A helical minibinder against a bacterial pyrophosphokinase

The target, 2-amino-4-hydroxy-6-hydroxymethyldihydropteridine pyrophosphokinase from a Verrucomicrobiales bacterium: MSVYISLGSNLGDSVFTLERAFVELQKLSVRPVQKSSLWRSTPVDCPPGSPDFVNAAASLEPLQEETPESLIIKLQALEDKFGRIPKEVLNEPRPLDLDIIAFGEEIRETTQLTLPHPRWYQRQFVLEPLSEIAPEAILPGQTLPVIQLLSELDAKEDLARL

The starting binder, 91 residues long: MSEEEKKEHLELLLEGVKELADLFLKRMEKEMKNKEDPERLMKEMFEAVKEYLEDIEDYVDEIDKEKLEEKADELVEYMRDVVEENEKKNR

Predicted complex (target, then binder):
């Protein structure tokens, strides 16, 4: 069973932060973590002068007995290691953001957890890195593989592979 | 986890510890070249490596503890050697 994680950073040395995060994610996977390239993006709907994001995706095979709920707690703990910034301020720069895109075939529709992640398939900064590690994956709620979702996306983002 | 899966996971974690140290060491090398003081990164590296090793202890049987300690000692010596070598280059 595969779990897909979206990684982002726009505070400090974002490349170092994401490279470190990939290594830390290995603790949560019984198999080698699959890592995308790092991608630089310009924030959408942010105040002028907002720092660029660096984005990536990871694929992992979860430990036995891991659930979406237990995994989120561990991901939050990892985010805390990089310097906690309350998510109360919209578009505030963040040292590390980790989001579960999908957890195997699991579906959640609660206020605390939505799986697959809302609107993941509409975001180029998710689809580009994910297509590098899982181009043929068809995630819950979709009928098309990731690579096809990317090809059909008409997003006008300033996204560059690093 | 089966015993085989635990063993494979342990091997991945040991490689992860070294990769983590190498990331910090590369970052510190860059700061030393710029005549910056990498003391914060050095402290952060040791804390990150320590925490990673503590997570590994959950997967170690009594017999394998000596192997884990040997790997930890090798890693500490490696980190020390790399820092010393970089200090000589940036003198």

The site ran along a target helix bearing Phe16, Glu19, Arg20, Val23 and Lys27, with Asp13 at one end, the loop from Ser29 to Pro32 at the other and Lys81 alongside. The binder met it with its first two helices. All structures and binding outcomes here came from computation, not measurement. Each variant was compared with its parent, the best design up to that point.

The first variant combined p.His9Phe, p.Phe24Lys and p.Glu51Asp, and was far inferior by the score. Binder Phe9 lay against the target loop but could not make the histidine's hydrogen bond to the Ser29 backbone. Lys24 only grazed target Phe16, where the old ring had covered both Phe16 and Arg20, and the shorter Asp51 lost the salt bridge to target Lys81.

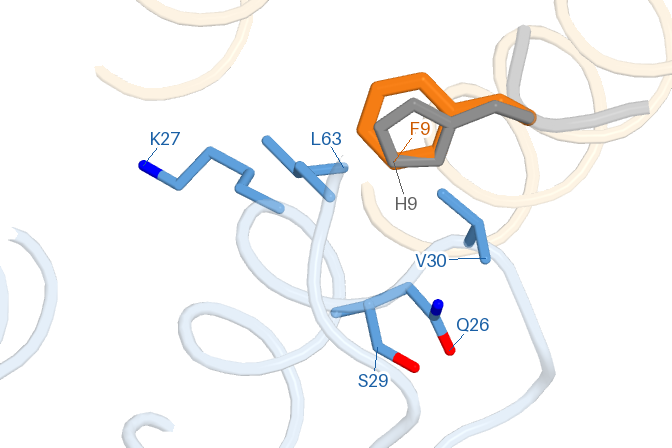
The p.His9Phe swap near target Ser29, Val30 and Leu63, with the old side chain gray, the new one orange and target residues blue. Only one of the repeated predictions is pictured each time, with dashes for its possible hydrogen bonds; some don't hold up in repeat predictions, and the text doesn't count them.

With p.His9Gln and p.Leu23Val, computed binding went up. The amide of binder Gln9 preserved the hydrogen bond to target Ser29, while Val23 touched target Phe16 as well as Glu19. Elsewhere, binder Leu41 reached Phe16 and binder Lys26 paired with target Glu19. The smaller valine may have let the helices settle around the target's ring, although neither swap was tested alone. This variant became the parent.

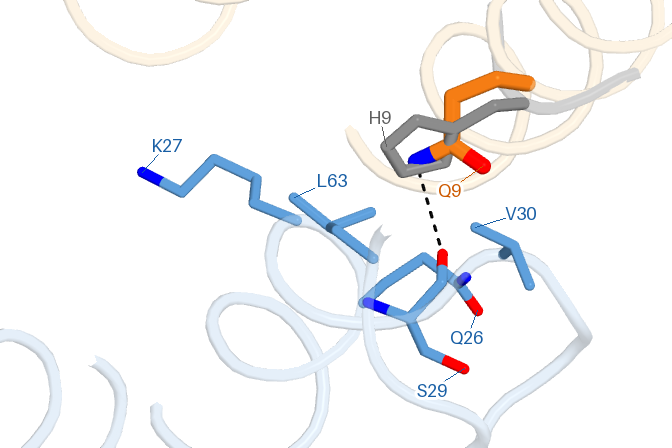
The p.His9Gln swap beside target Ser29 and Val30.

The pair p.Ala48Val and p.Arg91Gln was predicted to be strongly deleterious. Binder Val48 gained contact with target Arg20, but the hydrogen bond from binder Tyr52 to the target's Val23 backbone disappeared. Position 91 had no steady contact in either form, so added bulk at 48, one turn from the tyrosine, was the likelier cause.

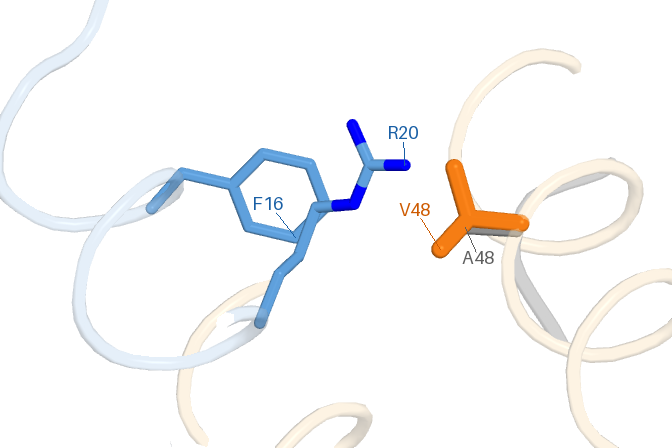
The p.Ala48Val swap near target Phe16 and Arg20, with the old binder laid onto the new pose.

Computed binding fell sharply with p.Leu12Ile, p.Glu19Asp and p.Phe24Leu. Binder Ile12 traded target Pro32 for Gln26 and Val30. The shortened Asp19 lost a salt bridge to target Lys35 and most of its contact with target Val23, and Leu24 reached Phe16 but not Arg20. Conservative swaps could evidently still cost reach.

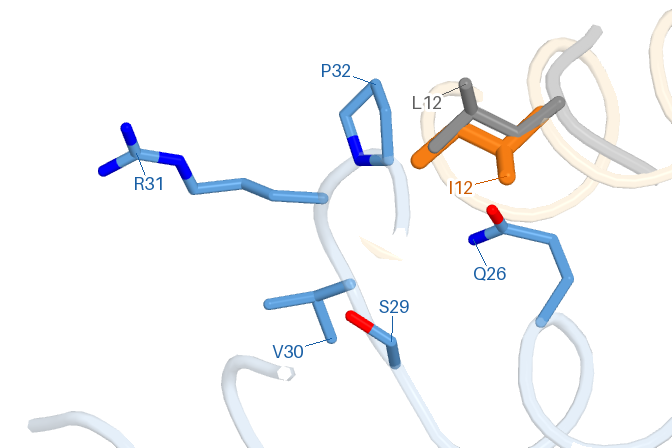
The p.Leu12Ile swap among target Gln26, Val30, Arg31 and Pro32.

A variant carrying p.Gln9Leu, p.Glu44Tyr and p.Tyr59Trp scored far below the parent. Binder Tyr44 hydrogen-bonded to target Arg20 and touched Ile85 and Val89, but Leu9 gave up the bond to target Ser29 and Trp59 found no steady partner. Binder Arg27 also came near the like-charged target Arg94. New contacts at the edge apparently did not repay these costs.

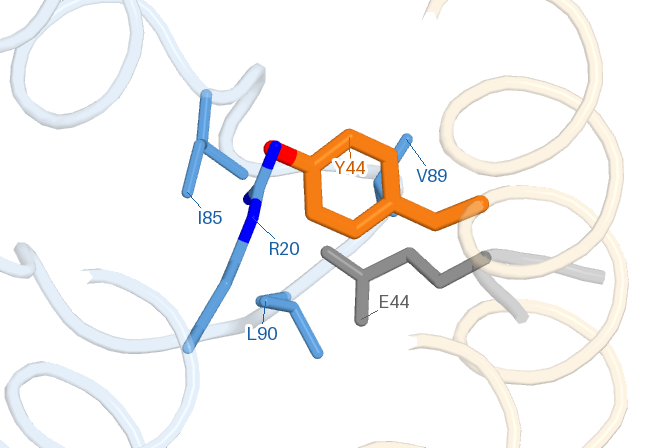
The p.Glu44Tyr swap near target Arg20, Ile85 and Val89.

Together, p.Leu12Thr, p.Glu19Trp and p.Phe24Gly were predicted to be severely deleterious. No reliable pose emerged, so the new contacts were unknown. The swaps replaced the binder's partners for target Pro32, Lys35 and Phe16 at once, and glycine tends to weaken a helix.

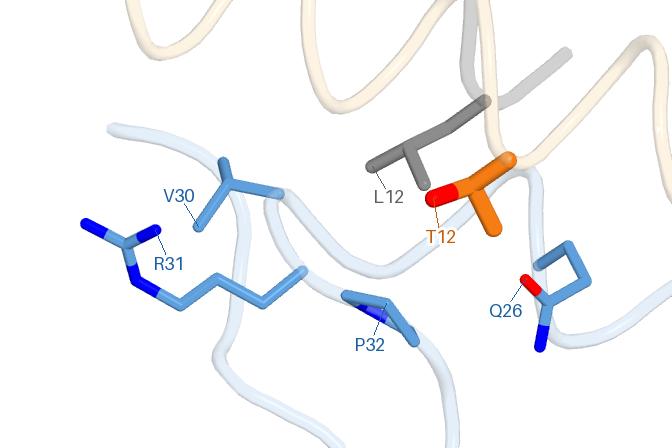
The p.Leu12Thr swap near target Arg31 and Pro32.

With p.Phe24Ala and p.Tyr52Leu, computed binding went down. Binder Ala24 touched Phe16 but not Arg20 on the target. Leu52 still lay against target Val23, but had no hydroxyl for its backbone and lost contact with Lys27. The binder shifted, gaining hydrogen bonds from its Gln9 to target Gln26 while losing its Lys26 salt bridge, which suggested that the two rings had helped to position it.

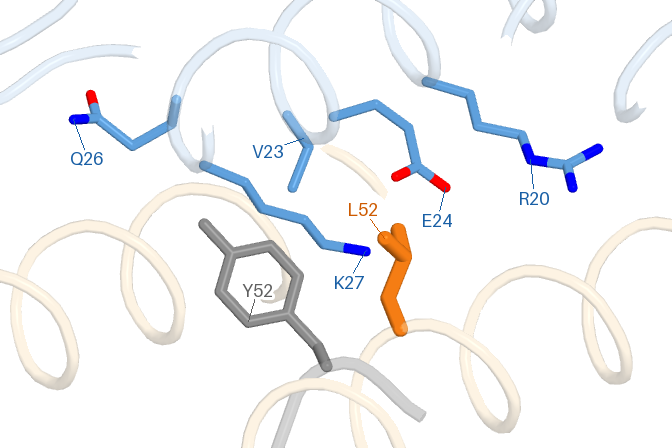
The p.Tyr52Leu swap beside target Val23, Glu24 and Lys27.

The combination of p.Glu8Met, p.Phe24Trp and p.Glu51Asp was markedly inferior by the score. Binder Met8, replacing a residue with no steady contact in this parent, merely brushed target Val30 and Arg31. Trp24, despite its size, kept Phe16 and lost Arg20. Asp51 again failed to pair with target Lys81, and binder Asp55 approached target Glu24, a potentially repulsive arrangement.

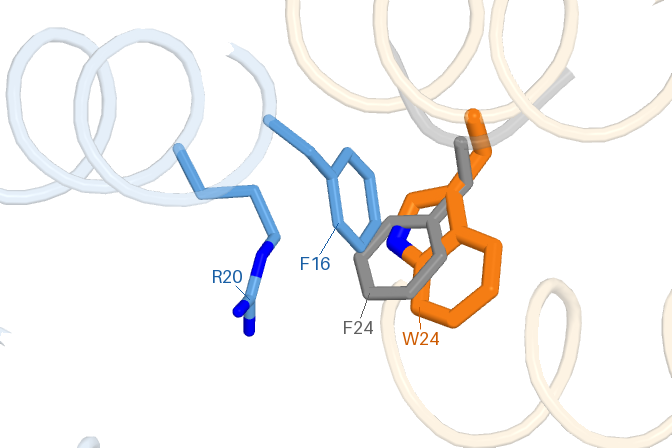
The p.Phe24Trp swap near target Phe16 and Arg20.

Introducing p.Leu12Pro, p.Glu19Pro and p.Asp55Glu lowered computed binding steeply, and the complex could not be placed with confidence. Proline lacks the backbone hydrogen that a helix needs, so two prolines probably disrupted the binder's first helix. Any effect of lengthening binder Asp55, the partner of target Lys27, could not be separated out.

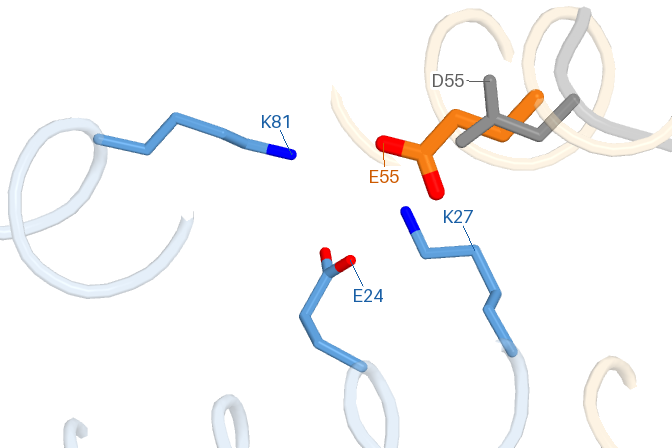
The p.Asp55Glu swap near target Glu24, Lys27 and Lys81, with the variant laid onto the parent's pose.

The neighbouring swaps p.Leu12Val and p.Leu13Phe were predicted to be deleterious. Binder Val12 retained target Arg31 and Pro32 and added Gln26, while Phe13 kept Lys27 but lost Gln26. The hydrogen bonds from binder Gln9 and Tyr52 to the target backbone both vanished, perhaps because the bulkier ring altered how the helices sat.

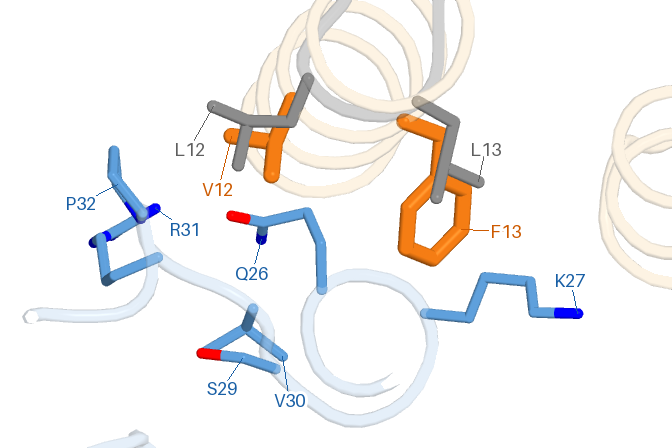
The p.Leu12Val and p.Leu13Phe swaps near target Gln26, Lys27, Arg31 and Pro32.

Pairing p.Leu12Met with p.Tyr52Leu gave a variant far inferior by the score, with no dependable pose. Removing the binder's tyrosine again took away the hydroxyl that bonded to target Val23. The available contacts did not explain why this pair fared worse than the earlier one containing Leu52.

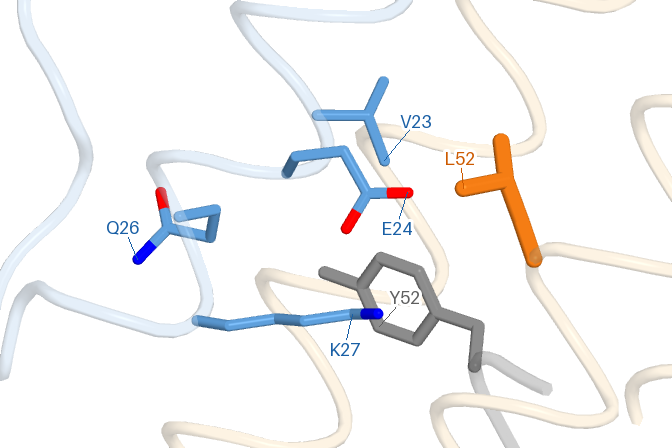
The p.Tyr52Leu swap near target Val23 and Lys27.

Computed binding dropped heavily with p.Glu19Asp, p.Arg27Glu and p.Asp55Asn, and the pose was again uncertain. In the parent, these binder positions had formed salt bridges with target Lys35, Asp13 and Lys27, respectively. Shortening one, reversing another and neutralizing the third probably spoiled the charge match.

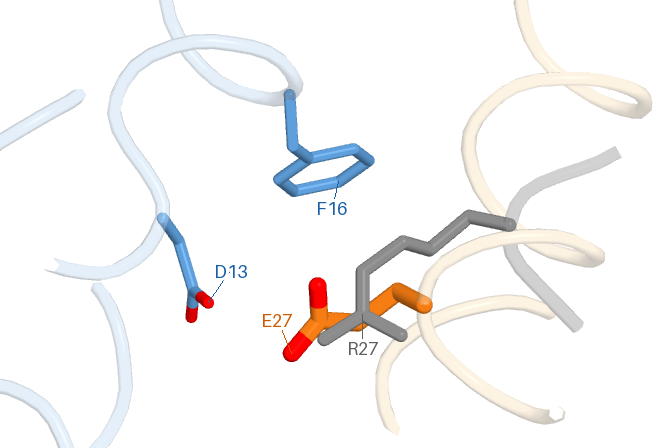
The p.Arg27Glu swap near target Asp13 and Phe16.

The charge reversals p.Arg27Glu and p.Glu44Arg were predicted to be highly deleterious. Binder Glu27 still touched target Phe16, but now faced Asp13 with a like charge. Binder Arg44 formed a salt bridge with target Glu92 yet sat close to target Arg20. Repulsion at both places was a plausible cause, along with loss of the binder's Tyr52 hydrogen bond.

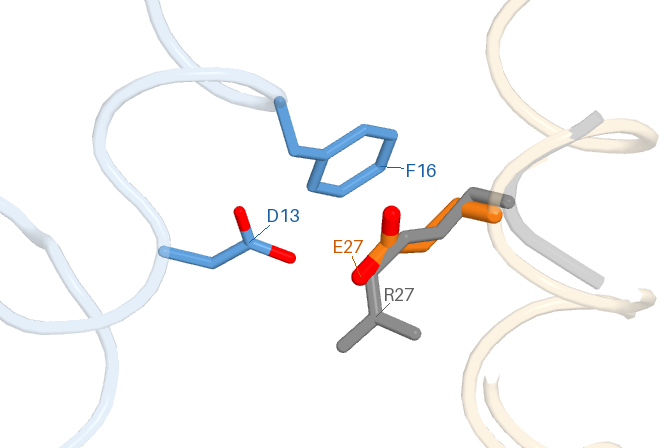
The p.Arg27Glu swap beside target Asp13 and Phe16.

The swaps p.Gln9His and p.Phe24Tyr were predicted to be about neutral. Binder His9 maintained the bond to target Ser29 and touched Leu63. Tyr24 covered both Phe16 and Arg20, as phenylalanine had, and added a hydrogen bond to Arg20. The existing interactions survived, but the additions brought no evident gain, and the parent was retained.

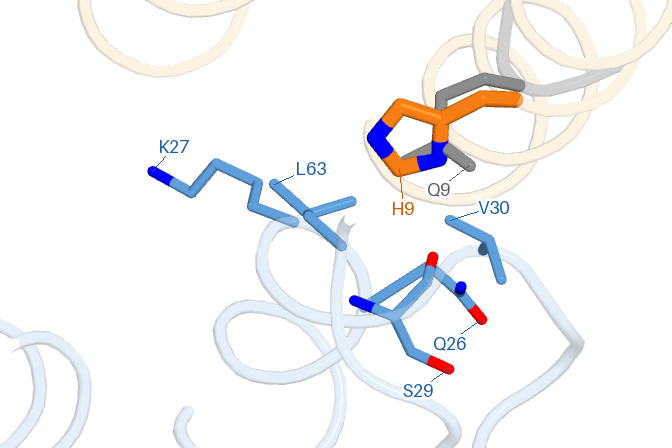
The p.Gln9His swap near target Ser29 and Leu63.

A variant with p.Leu12Asn, p.Arg27Gln and p.Asn90Tyr was superior by the score. Binder Asn12 lay against target Gln26 and Pro32, leaving Arg31. Gln27 kept contact with target Phe16 and replaced the salt bridge to Asp13 with a hydrogen bond, while binder Lys30 took over the charge pairing. Position 90 had no steady target contact before or after. Asp13 thus seemed to accept a neutral donor with a positive charge nearby, though no single swap could be credited. This variant became the parent.

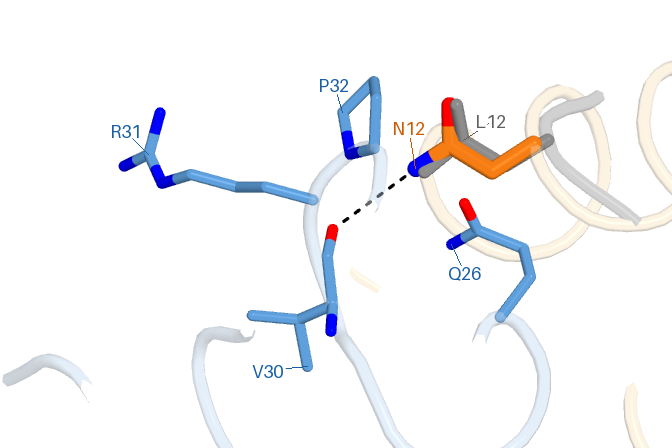
The p.Leu12Asn swap near target Gln26, Arg31 and Pro32.

With p.Val23Ala, p.Lys26Ile and p.Glu51Ile, computed binding went far down and no trustworthy pose remained. Alanine offered less surface to target Phe16 and Glu19, and the isoleucines could not form the salt bridges to target Glu19 and Lys81. Any of these losses may have contributed.

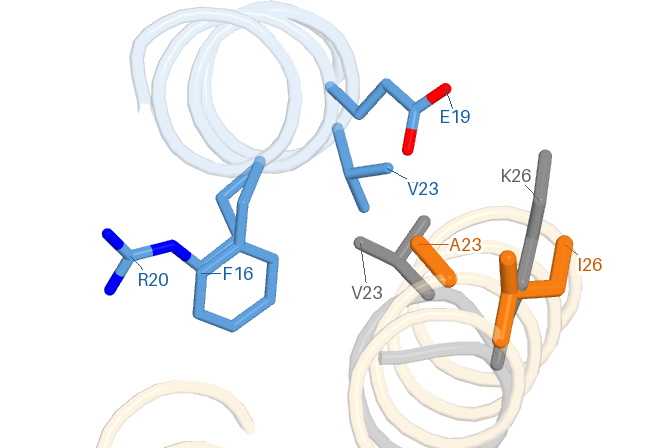
The p.Val23Ala and p.Lys26Ile swaps near target Phe16 and Glu19, with the variant laid onto the parent's pose.

The best design overall carried p.His9Gln, p.Leu12Asn, p.Leu23Val, p.Arg27Gln and p.Asn90Tyr. It was superior to the start by the score, and its interface was predicted with confidence.

Its sequence: MSEEEKKEQLENLLEGVKELADVFLKQMEKEMKNKEDPERLMKEMFEAVKEYLEDIEDYVDEIDKEKLEEKADELVEYMRDVVEENEKKYR

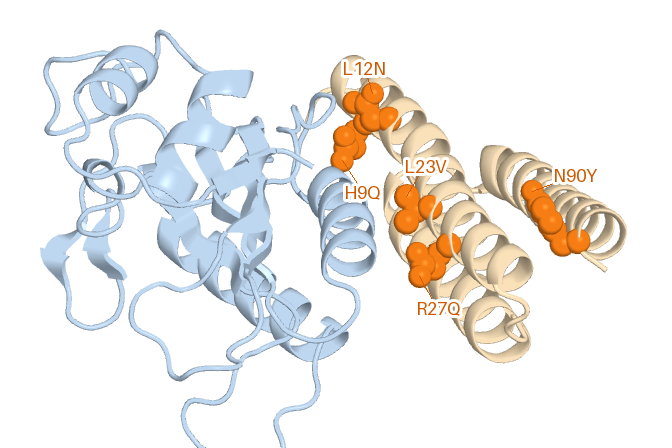
The final complex, with the target pale blue, the binder pale orange and side chains that differ from the start shown as orange spheres.

The predictions favored a nonpolar centre held by hydrogen bonds and matched charges, although the swaps always came in groups. Binder Val23, Leu41 and a phenylalanine or tyrosine at 24 surrounded target Phe16, with that ring also reaching Arg20. Binder Leu20 and Tyr52 covered target Val23, and Leu13 lay against Gln26 and Lys27. Backbone hydrogen bonds to the target called for tyrosine at binder position 52 and glutamine or histidine at 9.

Around this centre, the predictions favored glutamine or arginine at binder position 27 and lysine at 30 for target Asp13, and binder Lys26 for target Glu19. Binder Glu51 and Asp55 matched target Lys81 and Lys27. Binder position 12 accepted leucine or asparagine, and position 19 did best as glutamate. Designs fared worse with like charges facing target Asp13 or Arg20, shortened acids at binder positions 19 and 51, nonpolar residues at 9, added bulk at 13 or 48, or proline or glycine in the first helix.